An arginine, set on a strand between a tryptophan and a proline, brought a positive charge to the edge of a largely nonpolar patch on bacterial Endonuclease V. That patch, mostly helix surface and neighboring loops, was the site for a 73-residue minibinder. The structures and binding effects described here were all computed, and none was measured.

Target sequence: MVQERMRGQVVPHDDFGPVRRIAAVDAHFSESDNKTWAAVAEIDPVTLELTRSVLLWRPTVFPYVPGFLSFREVPAMVAALSLLPEPPDLLVVDGQGLAHPRRFGLACHLGVVTGLPAIGVAKSRLVGRYDEPGRERGSSSPMFHRRELVGVALRTRDGTNPLFVSVGHRVSLPTAVDLVLRFSPKWRLPEPIRLADAISRMHG

Starting binder: MPISREELRELARRLARNVKRIAEKLGPDVARYYLEASISEFKEGIAPVAARDPELYRRMVREFLEIVERELR

The two are predicted to dock like this:
């Protein structure tokens, strides 16, 4: 029900201003201390240097239930984002956007809830067929699910597995692909995602 | 009980503090989303109480919401 209403709010075309603050957000459950951790890595889009980091935890009063991923992680991510001095201009989310069975992955959910432009960058494919992109950085292939273009399989680094880029909110697919390449100058994963993952593995 | 009364009160106060900060930084609509999602999470977490002791369940929900409302004023 809630996801169905929010799904209609996804804006799959460019609708954002200058990008001066990029943020990646990651969350995970820590069994050892029964907490949900959320991390934000804010970076400068030109230098790709970390400008701010946030690590926030919420007690998990009750066991985590698979299948309610967005209901538990998105509130933690929202709380972590609220600790930045100003909202970021663009979210780079480790997860799917439109490349999802219901066309509403984590990047769509976070983007719609916050109203912020968002791109989904996933390490593995969830849905969609694609031809293997070329081996060189910058090679890409469209991904189709049920005859609908849902994303792009993108080679960000020579000889590594491709990443799966999809629209989250207010960023078109071609623009999302270009931005992901720009944010991934050296490693397979975009710098903001690498930094958010590293921060989320730190415990308080 | 699945949580102590002190734990319940701390969850409610933390929720209210986060709602205020989210409203300031991300706007009232985002804060409303956060509030509703967090209340739903609390109710789901104590749902087993409702089958065994429905009066206790109602009191827990009431106390939680009263604290949240008071802190949001």
């Amino acid at each position: 029900m809630v996801q169905e209403r929010m799904r209609g709010q996804v804006v799959p075309h460019d609708d954002f201003g200058p990008v001066r603050r990029i943020a990646a957000v990651d969350a995970h459950f820590s069994e050892s201390d029964n907490k949900t951790w959320a991390a934000v890595a804010e970076i400068d889009p030109v230098t790709l240097e970390l400008t701010r980091s946030v690590l926030l935890w919420r007690p998990t009063v009750f066991p985590y239930v698979p299948g309610f991923l967005s209901f538990r992680e998105v509130p933690a991510m929202v709380a972590a984002l609220s600790l930045l001095p100003e909202p970021p201009d663009l979210l780079v989310v480790d997860g799917q956007g439109l490349a999802h069975p219901r066309r509403f992955g984590l990047a769509c959910h976070l983007g719609v809830v916050t109203g912020l432009p968002a791109i989904g960058v996933a390490k593995s494919r969830l849905v969609g067929r694609y031809d293997e992109p070329g081996r060189e950085r910058g090679s890409s292939s469209p991904m189709f699910h049920r005859r609908e273009l849902v994303g792009v399989a993108l080679r960000t680094r020579d000889g590594t597995n491709p990443l799966f880029v999809s629209v989250g909110h207010r960023v078109s697919l071609p623009t999302a692909v270009d931005l992901v390449l720009r944010f991934s100058p050296k490693w397979r994963l975009p710098e903001p995602i690498r930094l958010a993952d590293a921060i989320s593995r730190m415990h308080g | 009980m699945p949580i102590s009364r002190e734990e319940l009160r701390e969850l409610a106060r933390r929720l209210a503090r986060n709602v205020k900060r989210i409203a300031e930084k991300l706007g009232p609509d985002v804060a409303r989303y956060y509030l509703e999602a967090s209340i739903s999470e609390f109710k789901e977490g104590i749902a087993p109480v409702a089958a065994r002791d429905p009066e206790l369940y109602r009191r827990m929900v009431r106390e939680f919401l009263e604290i949240v409302e008071r802190e949001l004023r």

The binder met the site with two helices. On the first, Leu11 touched target Val61, Arg14 lay against target Trp57 and Pro59, and Arg21, Ile22, Lys25 and Leu26 gathered around target Ser82. On the second, Val30, Tyr33 and Tyr34 covered the target's helical surface, while Glu41 formed salt bridges with the strand arginine, target Arg58, and with target Arg72.

The first design swapped binder Lys25 to Arg, Leu26 to Ala and Ser38 to Gly, and was a far poorer predicted binder than the start. Lys25 had hydrogen-bonded to the backbone of target Pro85 and, with Leu26, rested against target Ser82, while Ser38 had only grazed target Arg58. The variant could not be placed reliably. Reduced packing or a helix loosened by glycine may have contributed.

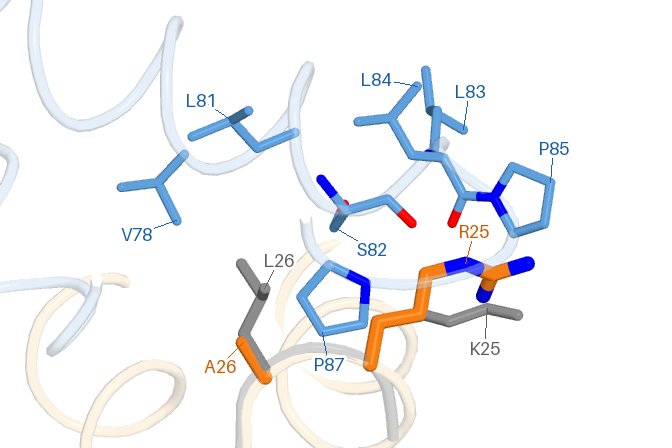
Lys25 to Arg and Leu26 to Ala are overlaid on the earlier pose, with old side chains gray, new ones orange and target residues, including Ser82 and Pro85, blue. Each close-up shows one of several predicted models, with close polar atoms joined by dashes; the discussion ignores those that don't recur across predictions.

Swapping Asn18 to Leu and Tyr33 to Val was predicted to be severely damaging. Binder Asn18 had hardly reached the target, but Tyr33 had lain against target Val74 and Val113 and hydrogen-bonded to target His109. No dependable binding arrangement emerged, plausibly because valine lacks both the reach of the ring and its hydroxyl.

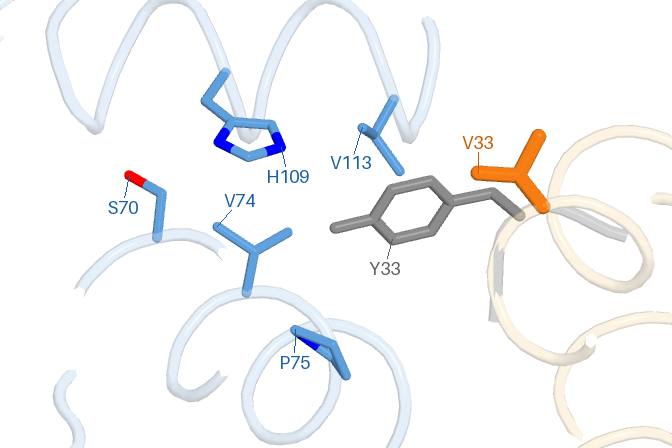
Tyr33 to Val is overlaid on the earlier pose beside target Val74, His109 and Val113.

The design with Leu11 to Tyr and Lys25 to Met was strongly disfavored by the calculation. Its position on the target was uncertain. Methionine could not donate lysine's hydrogen bond to target Pro85, and tyrosine may have been too bulky where leucine had met target Val61.

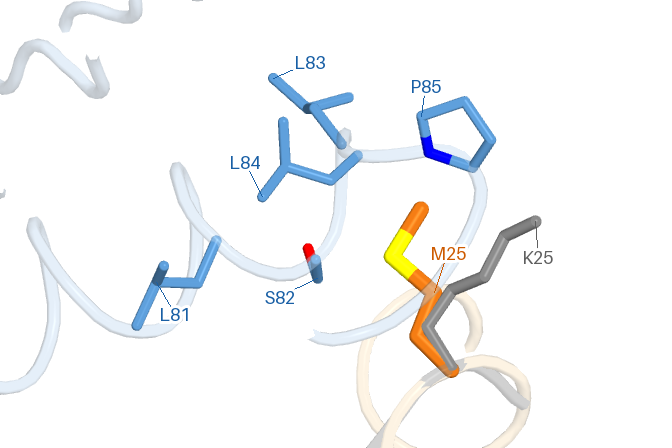
Lys25 to Met is overlaid on the earlier pose near target Ser82 and Pro85.

With Val30 to Ala and Tyr34 to Phe, the modelled interface improved greatly, and this design replaced the start as the running best. Binder Ala30 touched target Val113, where valine had touched target Thr114, and Phe34 kept the ring's place on target Pro75 and Ala79. Binder Tyr33 also reached that proline, although Leu11 left target Val61 and Glu41 lost its bridge to target Arg72. A smaller residue at position 30 may have let the helix settle better, but neither swap was tested alone.

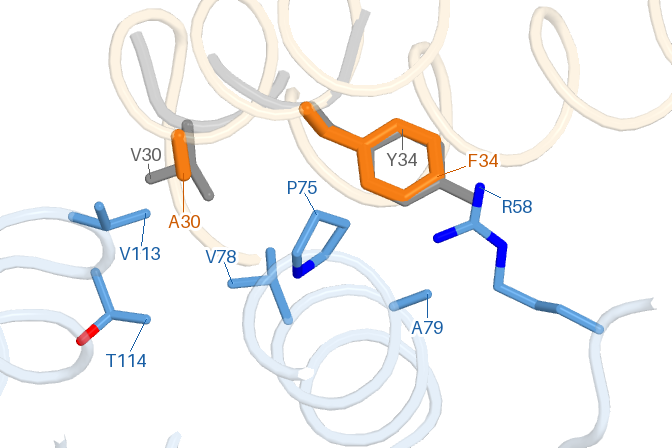
Val30 to Ala and Tyr34 to Phe are shown with target Pro75, Ala79, Val113 and Thr114.

The next design combined Leu15 to Ala, Glu44 to Met and Gly45 to Ala, and was predicted to bind more tightly, becoming the running best. Binder Glu44 had leaned on target Phe62, whereas Met44 lay against target Val65 and Phe68. A flexible, uncharged side chain probably suited that greasy region better. Neither new alanine made a lasting target contact, but binder Arg14 gained packing against target Trp57 and Pro59, as did binder Ala37 against target Pro75.

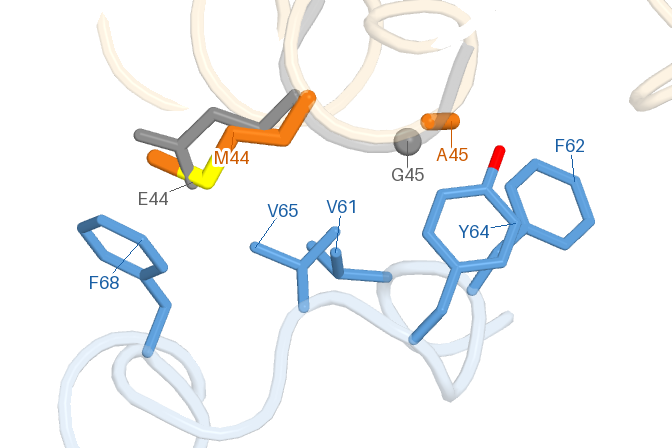
Glu44 to Met and Gly45 to Ala are shown with target Val61, Phe62, Val65 and Phe68.

Ile22 to Val together with Lys25 to Asp gave a much poorer predicted binder. Binder Ile22 had covered target Val78, Ala79 and Ser82, with Lys25 holding the nearby backbone. The variant adopted a different pose, in which Val22 merely brushed target Leu50 and Ser53, and Asp25 hydrogen-bonded to that serine. Shortening both side chains and reversing a charge apparently undid the fit around target Ser82.

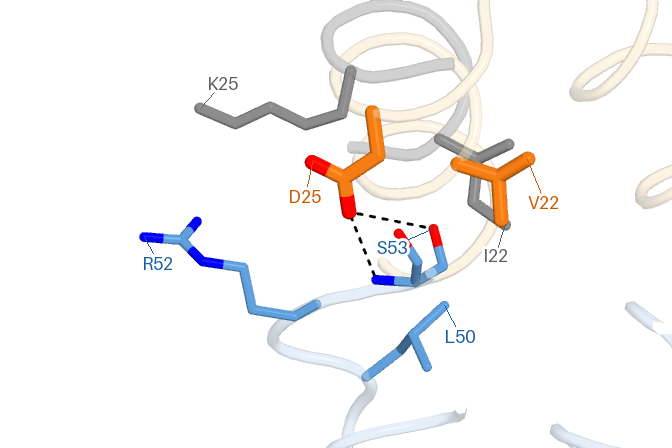
Ile22 to Val and Lys25 to Asp appear near target Leu50, Arg52 and Ser53, with the old binder overlaid on the new pose.

When Glu41 to Phe, Met44 to Phe and Ile46 to Thr were combined, the modelled interface deteriorated sharply. Binder Phe41 found target Pro59 and Val61, but the salt bridge to target Arg58 was gone. Phe44 kept none of methionine's packing, and position 46 had no stable contact before or after. The binder shifted, and its Arg14 left target Trp57 and Pro59. The added rings seemingly could not repay these losses.

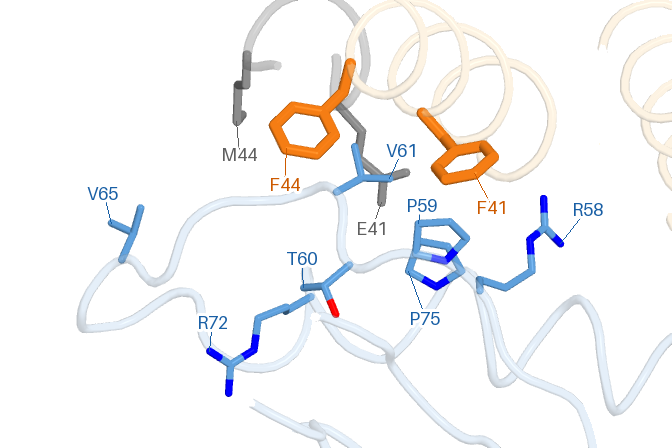
Glu41 to Phe and Met44 to Phe are shown with target Arg58, Pro59, Val61 and Val65.

The calculation heavily disfavored Ile3 to Val with Ala30 to Glu. Binder Ile3 had made no persistent target contact, and Ala30 had just skimmed target Val113. No trustworthy pose remained to explain the result, though a carboxylate would probably be costly to bury beside that valine.

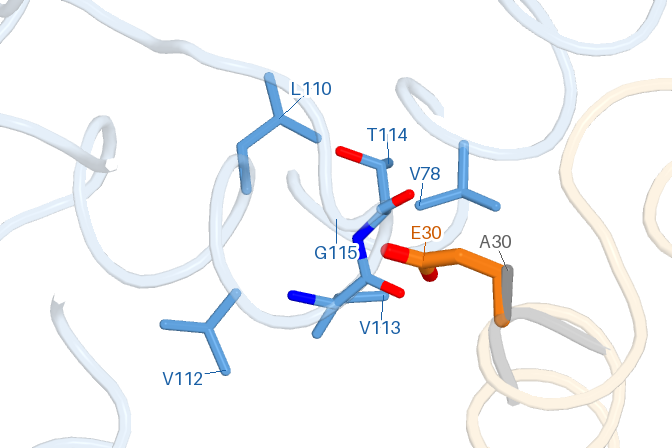
Ala30 to Glu is overlaid on the earlier pose near target Val113 and Thr114.

Swapping Asn18 to Asp and Phe34 to Tyr was predicted to be advantageous, and both were carried into the running best. The restored binder Tyr34 still lay against target Arg58, Pro75 and Ala79, and its hydroxyl added a hydrogen bond to the arginine. Binder Leu11 regained target Val61, Arg14 bonded to the backbone of target Trp57, and Glu41 met target Phe62, while Tyr33 lost its bond to target His109. The new hydroxyl was a plausible contributor, but Asp18, despite having no regular target contact, may have helped indirectly.

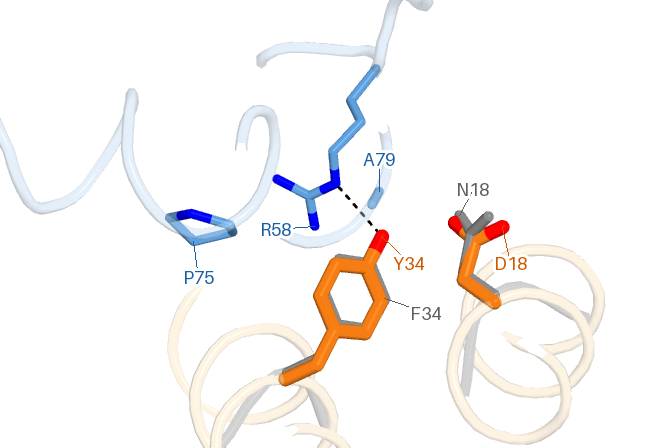
Phe34 to Tyr and Asn18 to Asp are shown with target Arg58, Pro75 and Ala79.

A design carrying Lys25 to Asp, Asp29 to Ser and Ala45 to Met was predicted to bind far more weakly. It had no well-defined placement. Aspartate could not replace lysine as a donor to the backbone of target Pro85, and methionine may have crowded target Val61, which binder Ala45 had by then contacted. Binder Asp29 had only brushed target Val113.

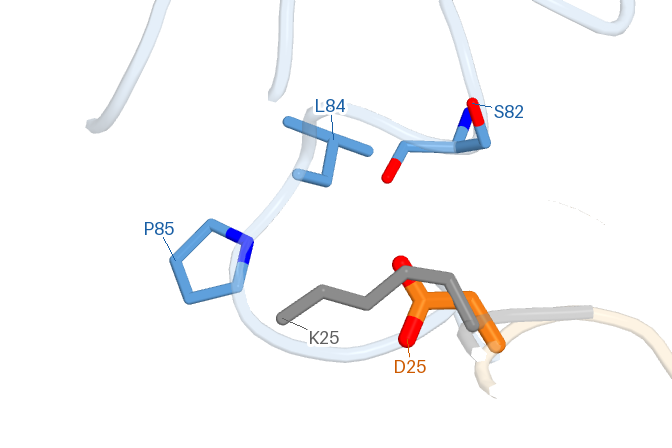
Lys25 to Asp is shown with target Ser82, Leu84 and Pro85.

Lys25 to Arg, Ala30 to Val and Met44 to Gly produced a poorer predicted binder. Binder Arg25 stayed on target Ser82 but moved its backbone hydrogen bond from target Pro85 to Leu84, and Val30 pressed on target Thr114. Gly44 gave up methionine's packing, which in the running best involved target Phe62 and Phe71. Uncovering those rings was a likely cost, alongside lost contacts between the binder's first helix and target Pro59, Val61 and Ala79.

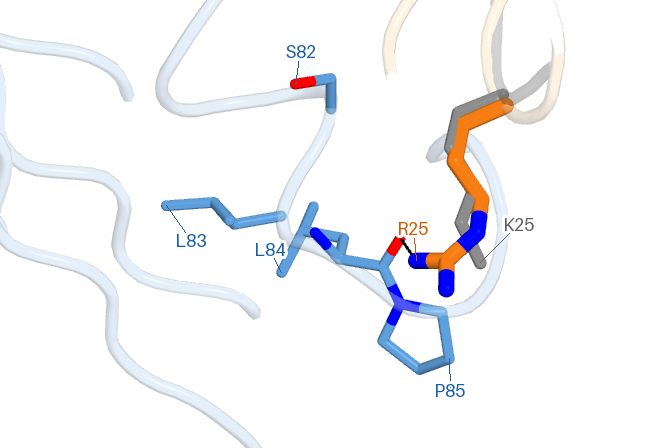
Lys25 to Arg is shown with target Ser82, Leu84 and Pro85.

The pairing of Ala30 to Ile and Glu41 to Asp was disfavored by the calculation. Binder Asp41 preserved both the bridge to target Arg58 and the contact with target Phe62, while Ile30 reached target Thr114. Farther away, binder Leu11 lost target Val61, Ile22 lost target Ala79, and Lys25 lost its backbone hydrogen bond. A shorter acid or a bulkier residue at position 30 may have altered how the first helix sat.

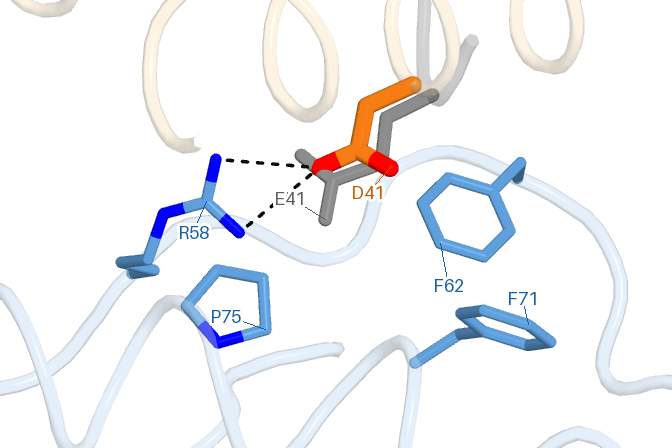
Glu41 to Asp is shown with target Arg58 and Phe62.

Arg21 to Leu with Glu41 to Arg was predicted to be highly damaging. Binder Leu21 still touched target Ser82, but without arginine's hydrogen bond or its contact with target Leu83. Arg41 lay on target Pro59 and Val61 and could not pair with target Arg58. That residue instead bridged to binder Asp18, close to the like charge of binder Arg14, which lost hold of target Trp57. The substitute bridge appeared to be inadequate compensation.

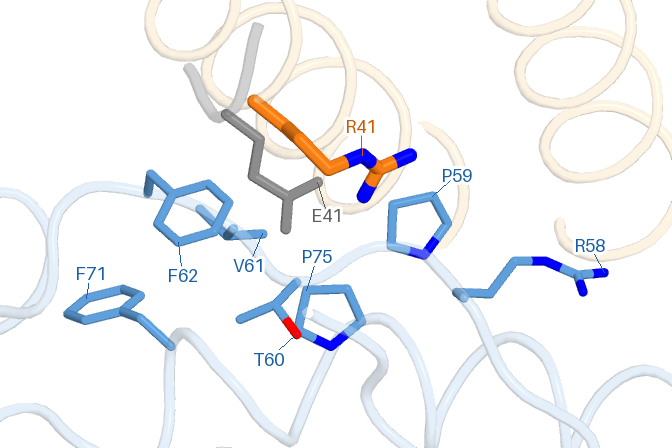
Glu41 to Arg is shown with target Arg58, Pro59 and Val61.

After Ile22 to Val and Ala30 to Arg, the modelled interface deteriorated greatly. The binder could not be positioned with confidence. Valine may have underfilled the space over target Val78, Ala79 and Ser82, while arginine would have brought bulk and charge beside target Val113 and Thr114.

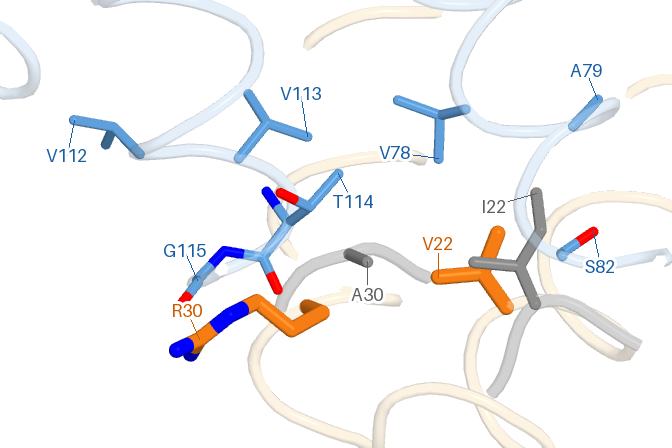
Ile22 to Val and Ala30 to Arg are overlaid on the earlier pose near target Val78, Ser82, Val113 and Thr114.

With Arg21 to Ala and Glu41 to Ala, the design was predicted to bind more weakly. Binder Ala21 scarcely reached target Ser82, and Ala41 touched target Val61 with no charge to offer. Target Arg58 again paired with binder Asp18 near Arg14, which lost its bond to target Trp57. This repeated rearrangement suggested that an acid at position 41 helped organize that edge of the interface.

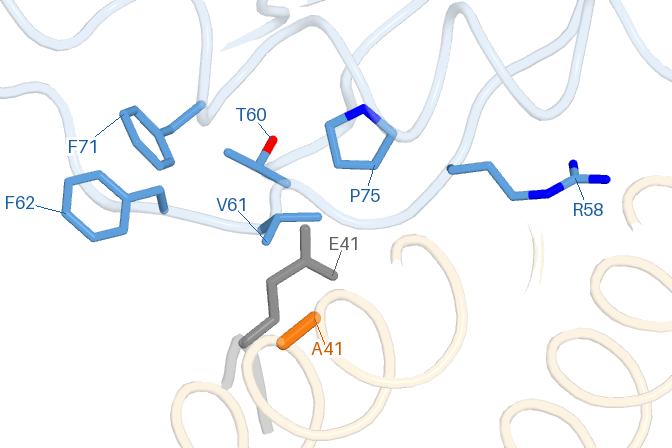
Glu41 to Ala is shown with target Arg58, Val61 and Phe62.

The best design overall was the one that introduced Asp18 and restored Tyr34. A far better predicted binder than the start, with a confidently modelled interface, it retained Leu15 to Ala, Asn18 to Asp, Val30 to Ala, Glu44 to Met and Gly45 to Ala.

Final binder: MPISREELRELARRAARDVKRIAEKLGPDAARYYLEASISEFKMAIAPVAARDPELYRRMVREFLEIVERELR

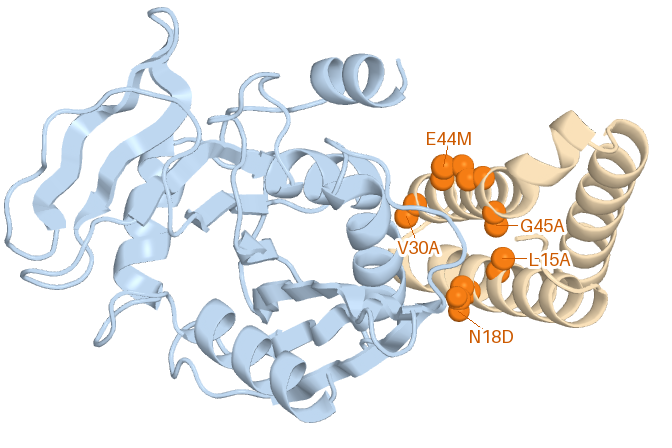
The final complex is shown with the target pale blue, the binder pale orange and the side chains that differ from the start as orange spheres.

The predictions favored a binder that covered the nonpolar patch and made polar contacts at either end, although swaps always came in groups, so each positional preference remained an inference. At one end, target Arg58 was best served by binder Glu41 and the hydroxyl of Tyr34, with binder Leu11 and Arg14 along the adjoining strand and loop. At the other, binder Arg21, Ile22, Lys25 and Leu26 surrounded target Ser82, with the long basic side chains donating hydrogen bonds. For the nonpolar surface, the calculation favored aromatic rings at binder positions 33 and 34 over target Pro75, small alanines at 30 and 45, and a flexible methionine at 44 against the target's phenylalanines. It disfavored designs that replaced binder Arg21, Lys25 or Glu41, shortened Ile22 or Tyr33, exchanged Met44 for glycine or phenylalanine, or put bulk or charge at position 30.